The surface that this binder covered on Spaetzle, the Drosophila Toll ligand, was a stretch of strands and loops where hydrophobic side chains lay among charged ones. The binder, a 67-residue miniprotein, rested against it mainly through its second and third helices. No binding was measured; every structure and effect described here came from computational prediction.

The target sequence was: VGGSDERFLCRSIRKLVYPKKGLRADDTWQLIVNNDEYKQAIQIEECEGADQPCDFAANFPQSYNPICKQHYTQQTLASIKSDGELDVVQNSFKIPSCCKCALKTGLEHHHHHH

The binder began as: GSEDDDYFGRSEEAINKLIDAYLKAFFAARKAKASGKGISKEEMERAKEVLRKGIKLFQRLMEKLQQ

Computed backbone of the complex, before any changes:
Amino acid sequence: VGGSDERFLCRSIRKLVYPKKGLRADDTWQLIVNNDEYKQAIQIEECEGADQPCDFAANFPQSYNPICKQHYTQQTLASIKSDGELDVVQNSFKIPSCCKCALKTGLEHHHHHH
Amino acid sequence: GSEDDDYFGRSEEAINKLIDAYLKAFFAARKAKASGKGISKEEMERAKEVLRKGIKLFQRLMEKLQQ
């Protein structure tokens, strides 16, 4: 039975979006097909505090530097080709996928207070 | 900083409205092509050219906003 609350160390928002444009991995912008007749919903997950300390960072007392990092995934969506032949094509877009607490190793000995 | 974020956000809404209009025109042209009625061949080729140029303009606008 799943009765206990979970708390992730990085706060994030998951939302369903119907993107109208997207950035490909090569940094090229393209139009994504989303209108009344053809809908492409994707679920995204964005960090609320990317590159900020994770929750309970103060409870990581020594060698850790817990930082929230935005991760991305590739997702194929129908998009518009610019060749003038009225073509809808599949393109792969960089989509926010999750927010993870990453342990940075730069503070491995911060407890050297003595 | 925040001025760049605010500008991009407002431009995002305007660009999304342009995208909506673009897609409406795109699919209207596609539907007319499939039916073979309601638009002349010359009008179709003109519509295709406008749409082609619209994509390029969109890409230039997005590149400028990322500066």
């Amino acid at each position: 039975v799943g009765g206990s609350d979970e708390r992730f160390l990085c706060r994030s928002i998951r939302k369903l979006v119907y993107p109208k444009k997207g950035l490909r991995a090569d940094d090229t912008w393209q139009l994504i097909v989303n209108n009344d007749e053809y809908k492409q919903a994707i679920q995204i997950e964005e960090c609320e505090g990317a590159d900020q300390p994770c929750d309970f960072a103060a409870n990581f007392p020594q060698s850790y530097n817990p930082i929230c990092k935005q991760h991305y995934t590739q997702q194929t969506l129908a998009s518009i080709k610019s060749d003038g032949e009225l073509d809808v094509v599949q393109n792969s877009f960089k989509i926010p996928s999750c927010c993870k607490c990453a342990l940075k190793t730069g503070l491995e000995h911060h407890h050297h207070h003595h | 900083g925040s001025e760049d974020d605010d500008y991009f956000g407002r431009s995002e809404e305007a660009i999304n409205k342009l995208i909506d209009a673009y897609l409406k025109a795109f699919f209207a042209a596609r539907k007319a092509k499939a039916s073979g009625k309601g638009i002349s061949k010359e009008e179709m080729e003109r519509a295709k050219e406008v749409l082609r140029k619209g994509i390029k303009l969109f890409q230039r606008l997005m590149e400028k906003l990322q500066q």

Each candidate was compared with the parent sequence, the best design up to that point.

The first candidate changed alanine 29 to serine and lysine 48 to glutamine. Both had rested on the target's Leu86. Introducing the pair sharply decreased predicted affinity, and the binder could no longer be placed reliably. Poorer nonpolar cover for that leucine may have been responsible, though neither replacement was tested alone.

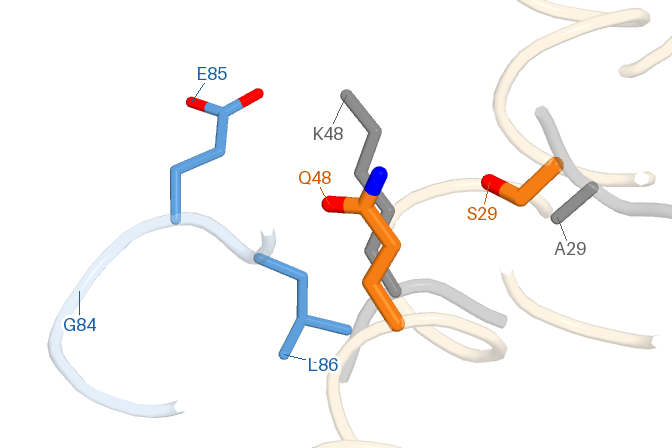
Alanine 29 to serine and lysine 48 to glutamine near the target's Gly84, Glu85 and Leu86, with old side chains gray, new ones orange and target residues blue. Here and below, any dashes link polar atoms that lie close in one sampled model; a bond that most other predictions lack is treated as absent in the text.

Next came phenylalanine 27 to leucine, where the ring had lain against the target's Val33 and Val88. There was reason to expect much weaker binding. No dependable pose emerged, suggesting that leucine was too small to span the two valines.

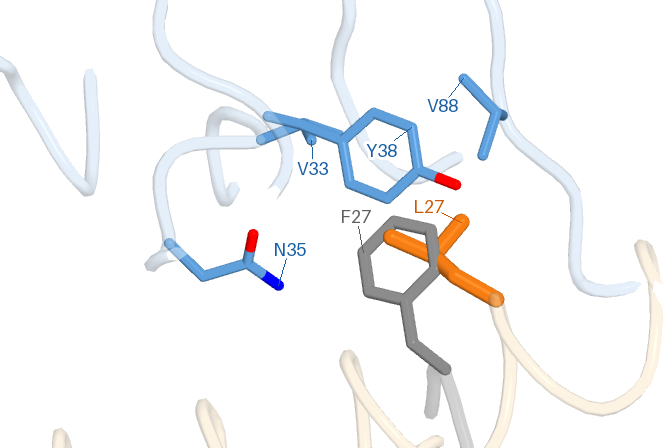
Phenylalanine 27 to leucine beside the target's Val33, Asn35 and Val88.

Another candidate combined glutamate 12 to tyrosine with asparagine 16 to tyrosine. The glutamate had formed a salt bridge with the target's Lys21, while the asparagine had hydrogen-bonded to Lys21 and touched Lys20. Relative to the parent sequence, the predicted interaction was far weaker. The binder shifted: Tyr12 still met Lys21, and Tyr16 bonded to the target backbone at Ile32 and Asn34. Those bonds apparently could not repay the lost salt bridge and the binder's Ile15 and Ile19 leaving Lys21.

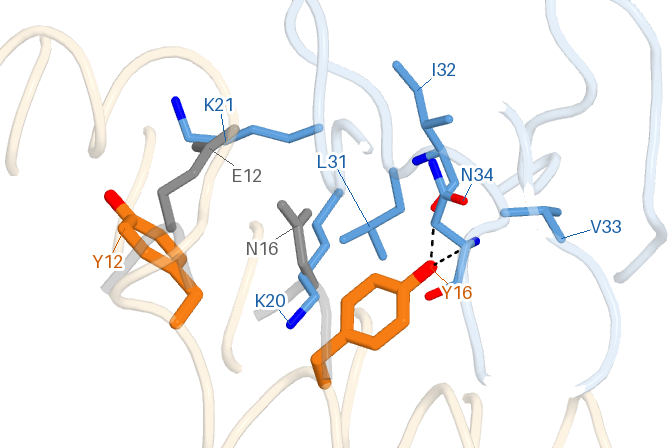
Glutamate 12 to tyrosine and asparagine 16 to tyrosine near the target's Lys20, Lys21 and Asn34, with the old binder laid onto the new pose.

In the third helix, isoleucine 55 to arginine replaced a side chain nestled against the target's Leu31 and Ser82. As modeled, this impaired binding. The pose moved and the arginine only grazed Ser82, probably because a charged group suited the leucine's surroundings poorly.

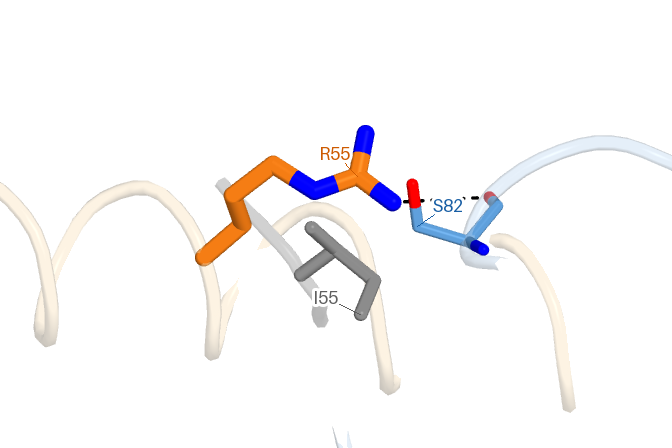
Isoleucine 55 to arginine beside the target's Ser82, with the old binder laid onto the new pose.

Leucine 23 to arginine was paired with glutamine 66 to phenylalanine. The old residues had touched the target's Ile80 and Trp29, respectively. Per the model, affinity probably fell steeply, and no convincing complex formed. Burying a charge beside Ile80 was a plausible cause, but the phenylalanine could have contributed.

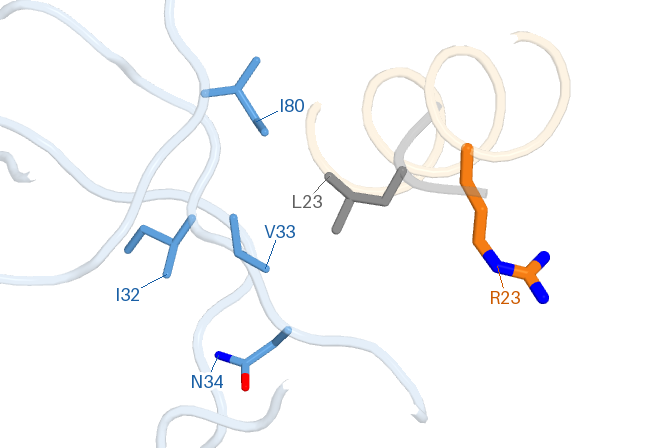
Leucine 23 to arginine near the target's Ile32, Val33 and Ile80, with the variant laid onto the earlier pose.

Phenylalanine 58 to tyrosine added a hydroxyl to a ring set among the target's Lys21, Trp29, Gln30 and Leu31. The predicted interaction suffered. The tyrosine merely brushed Lys21 and Trp29, and the binder's Ile55 lost Leu31, as though the site had no room for a polar tip.

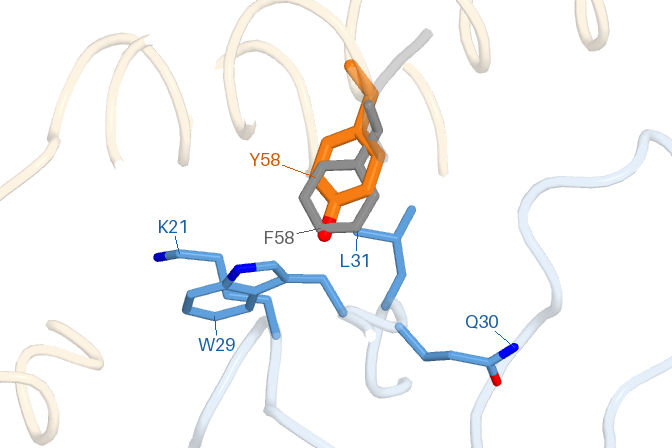
Phenylalanine 58 to tyrosine among the target's Lys21, Trp29, Gln30 and Leu31.

Tyrosine 7 to glycine removed a loop side chain with no lasting hold on the target. Introducing it increased predicted affinity, and this candidate became the parent sequence. The glycine made no steady contact either, and the binder's Asp20 stopped packing against the target's Lys20. The contacts did not explain the gain, though a more flexible loop might.

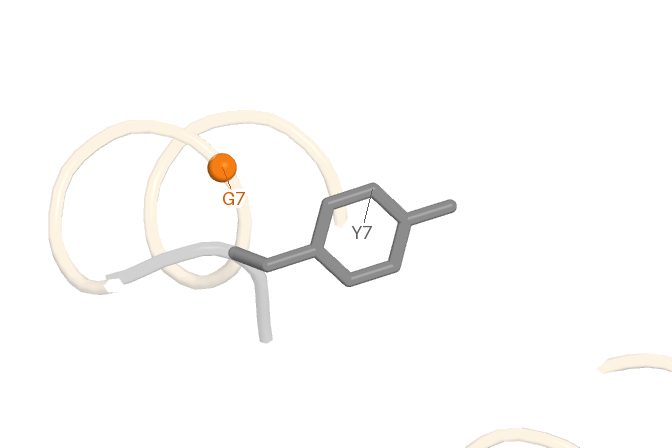
Tyrosine 7 to glycine, with the old binder laid onto the new pose and no target residue close enough to draw.

On that background came isoleucine 15 to valine and phenylalanine 26 to leucine. The isoleucine had touched the target's Lys21, and the ring had reached Ile80, Leu86, Asp87 and Val88. Binding was expected to be much weaker, with no trustworthy pose. Both side chains shrank, and losing the broad ring seemed the likelier problem.

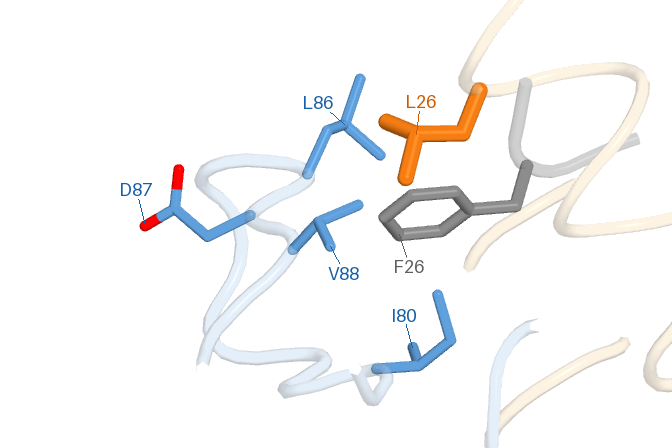
Phenylalanine 26 to leucine near the target's Ile80, Leu86, Asp87 and Val88, with the variant laid onto the earlier pose.

Phenylalanine 26 to valine was then tried at the same patch, together with lysine 33 to arginine. That lysine had paired with the target's Glu85 and leaned on Leu86. Against the parent sequence, the computed interaction was far weaker, again without a settled pose. Since arginine kept the charge, suspicion fell on the missing ring, although it was never removed on its own.

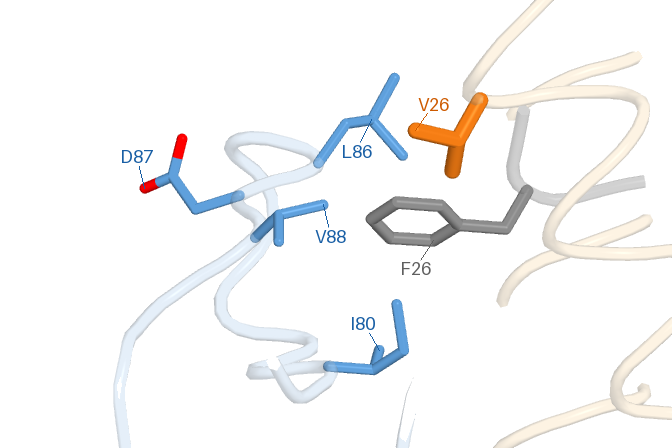
Phenylalanine 26 to valine near the target's Ile80, Leu86, Asp87 and Val88, with the variant laid onto the earlier pose.

The next candidate joined phenylalanine 27 to leucine, at the target's two valines, with arginine 30 to lysine. The arginine had hydrogen-bonded to the backbone of the target's Leu86. In the model, binding appeared severely impaired, and the binder's placement was uncertain. The leucine alone had done as much earlier, so this said little about the lysine.

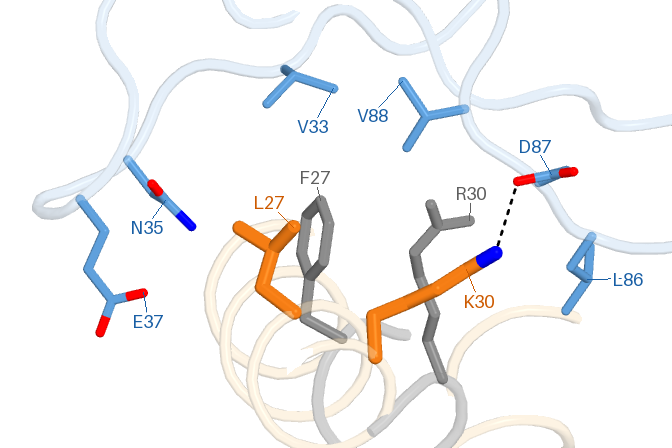
Phenylalanine 27 to leucine and arginine 30 to lysine near the target's Val33, Leu86 and Val88.

Glutamate 63 to arginine came with glutamine 66 to asparagine. The glutamate had no steady partner, whereas the glutamine now both touched and hydrogen-bonded to the target's Trp29. Per the model, affinity probably changed little. Arg63 found no partner, Asn66 scarcely reached Trp29, and the binder's Lys33 left the target's Leu86, suggesting that these contacts were peripheral.

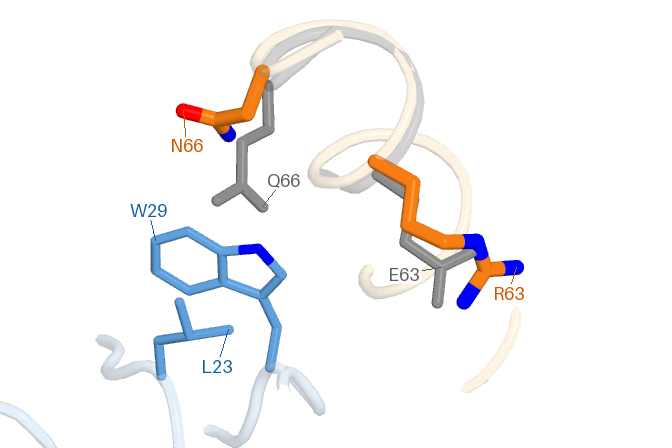
Glutamate 63 to arginine and glutamine 66 to asparagine near the target's Leu23 and Trp29.

Then came arginine 52 to serine and glutamine 59 to valine. The arginine had skimmed the target's Ser82, Asp83 and Gly84, and the glutamine had bonded to the Trp29 backbone. The predicted interaction suffered badly. Neither new residue held a contact, and the binder's Phe58 lost the target's Gln30. Valine's side chain cannot hydrogen-bond, which offered one explanation, but the serine may have shared the blame.

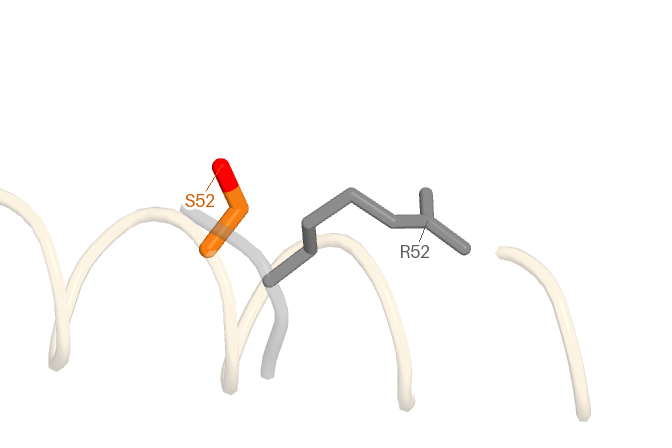
Arginine 52 to serine, with the old binder laid onto the new pose and no target residue close enough to draw.

Isoleucine 55 to methionine revisited the contact with the target's Leu31 and Ser82. Introducing it left predicted affinity essentially unchanged. Methionine kept both partners, so, given the arginine result, nonpolar character seemed to matter more than exact shape.

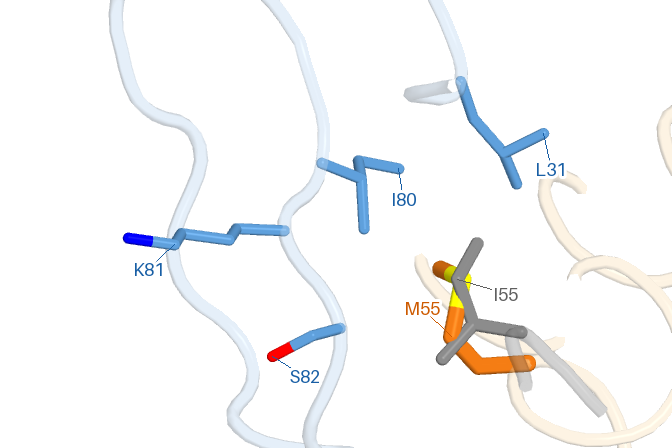
Isoleucine 55 to methionine beside the target's Leu31, Ile80 and Ser82.

Glutamine 66 to asparagine was also tried alone, shortening the side chain that bonded to the target's Trp29. There was reason to expect neither stronger nor weaker binding. The asparagine hardly met the tryptophan, implying that this hydrogen bond was dispensable.

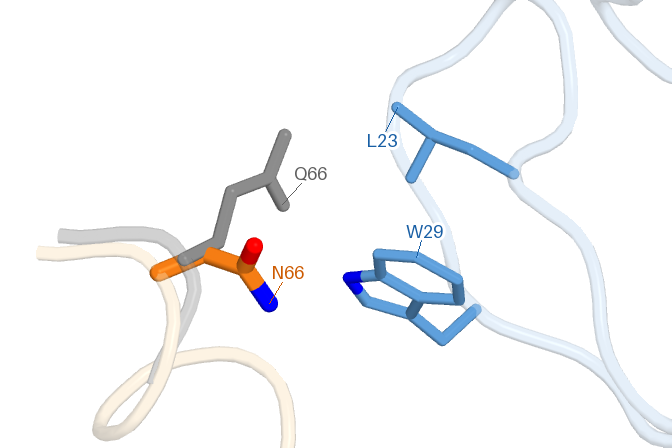
Glutamine 66 to asparagine near the target's Leu23 and Trp29.

In the second helix, leucine 23 to phenylalanine accompanied alanine 29 to leucine. The old residues had touched the target's Ile80 and Leu86, respectively. The predicted interaction was stronger than that of the parent sequence, and both replacements were carried forward. Phe23 now lay against the target's Leu31, Ile32 and Val33, while Leu29 stayed on Leu86. The binder's Ile55 picked up Ile80 and its Arg52 bonded to the Asp83 backbone, though a few other contacts lapsed. Fuller hydrophobic packing probably helped, but the credit could not be divided.

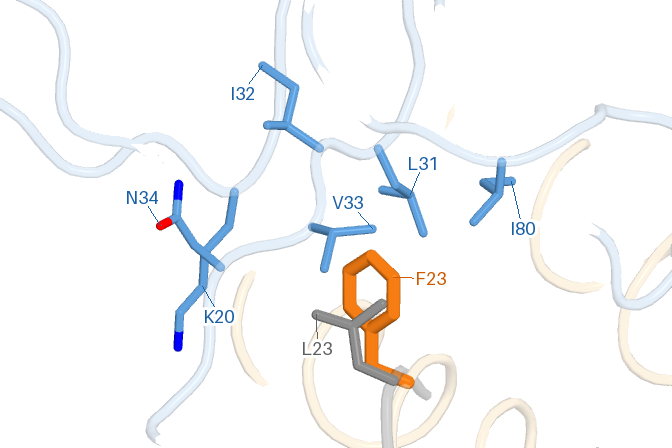
Leucine 23 to phenylalanine beside the target's Leu31, Ile32, Val33 and Ile80.

Aspartate 5 to glutamate and glutamate 12 to asparagine altered two residues that had no steady target contact in this parent sequence. As modeled, the pair enhanced binding, and it was kept. Neither new side chain engaged the target, and the bond from the binder's Arg52 disappeared. However, the binder's Phe8 gained contacts with the target's Val17 and Pro19 and a backbone hydrogen bond with Lys21. The benefit was probably indirect, through a better-seated loop.

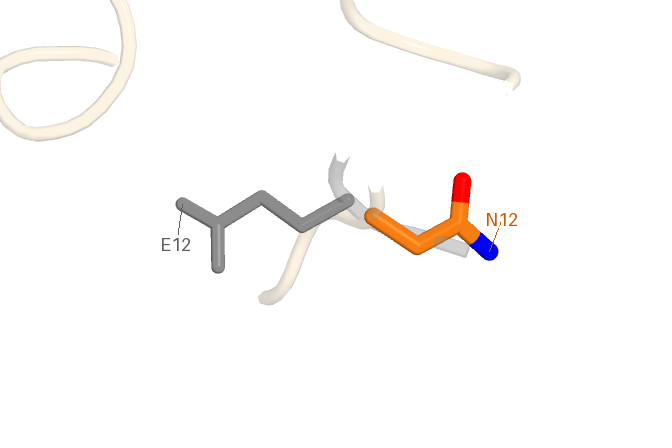
Glutamate 12 to asparagine, with no target residue close enough to draw.

Aspartate 6 to tyrosine replaced a residue that just reached the target's Pro19. Per the model, this probably did not alter affinity much. Tyr6 leaned on the target's Lys20 and made backbone hydrogen bonds with Lys20 and Lys21, so added contacts did not guarantee a gain.

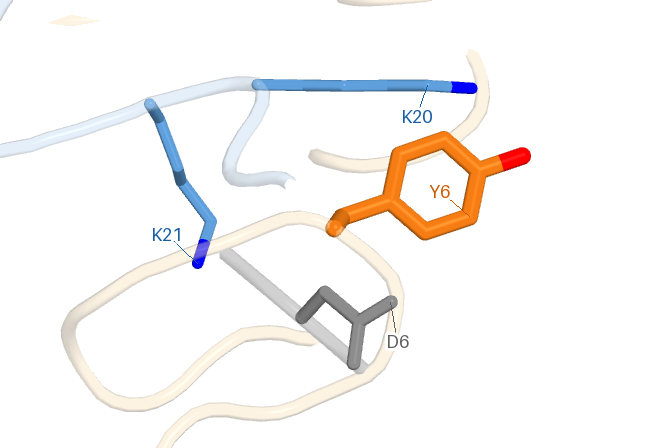
Aspartate 6 to tyrosine near the target's Lys20 and Lys21, with the old binder laid onto the new pose.

Aspartate 6 to glutamate, at that same light contact, was combined with phenylalanine 8 to methionine. The ring had sat among the target's Val17, Pro19, Gly22, Ile44, Ile95 and Pro96, with its backbone bonded to Lys21. The predicted interaction suffered. Neither new residue kept a steady contact, and the binder's Gly9 also lost its bond to Lys21. The ring had probably anchored the loop, though the glutamate's role was not separated.

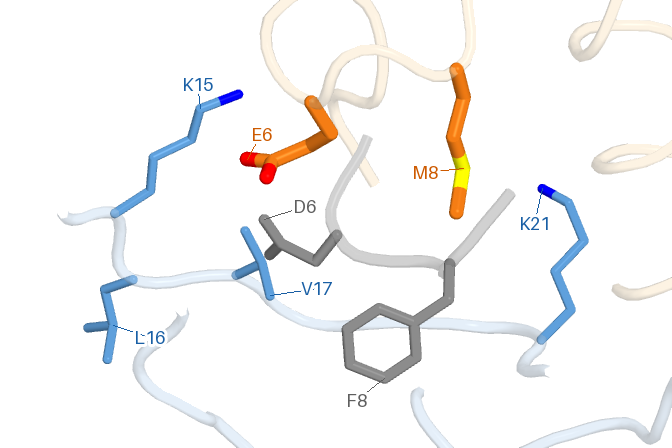
Aspartate 6 to glutamate and phenylalanine 8 to methionine near the target's Val17 and Lys21, with the old binder laid onto the new pose.

The best design overall therefore carried aspartate 5 to glutamate, tyrosine 7 to glycine, glutamate 12 to asparagine, leucine 23 to phenylalanine and alanine 29 to leucine. It had a confidently modeled interface and was predicted to bind far better than the starting design.

Its sequence was: GSEDEDGFGRSNEAINKLIDAYFKAFFALRKAKASGKGISKEEMERAKEVLRKGIKLFQRLMEKLQQ

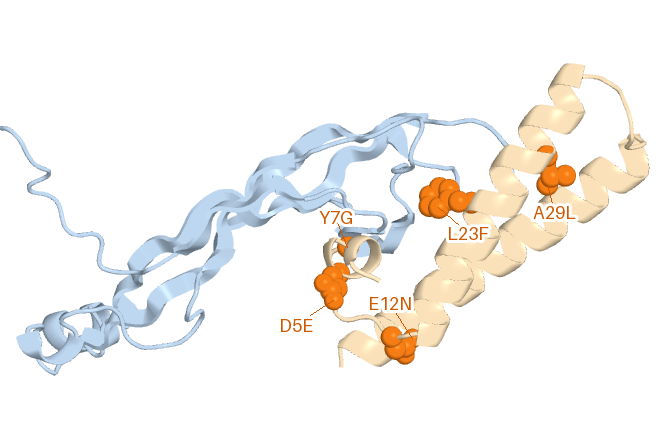
The final complex, with the target pale blue, the binder pale orange and side chains that differ from the start as orange spheres.

Taken together, the predictions favored large hydrophobic side chains over the target's Leu31, Val33, Ile80, Leu86 and Val88. On the binder, that meant phenylalanine at 27 and 58, probably also at 26, phenylalanine 23 together with leucine 29, and isoleucine or methionine at 55. They also favored a loop that seated the binder's Phe8 near the target's Val17 and Pro19. Around this core, they supported keeping the binder's Gln59 for the target's Trp29 backbone and Lys48 for Glu85 and Leu86, on evidence from paired replacements only, while positions 63 and 66 tolerated the polar changes tried. What they disfavored was shrinking the core rings, placing a charge or hydroxyl against the hydrophobic surface, and putting tyrosines at both 12 and 16 beside the target's lysines.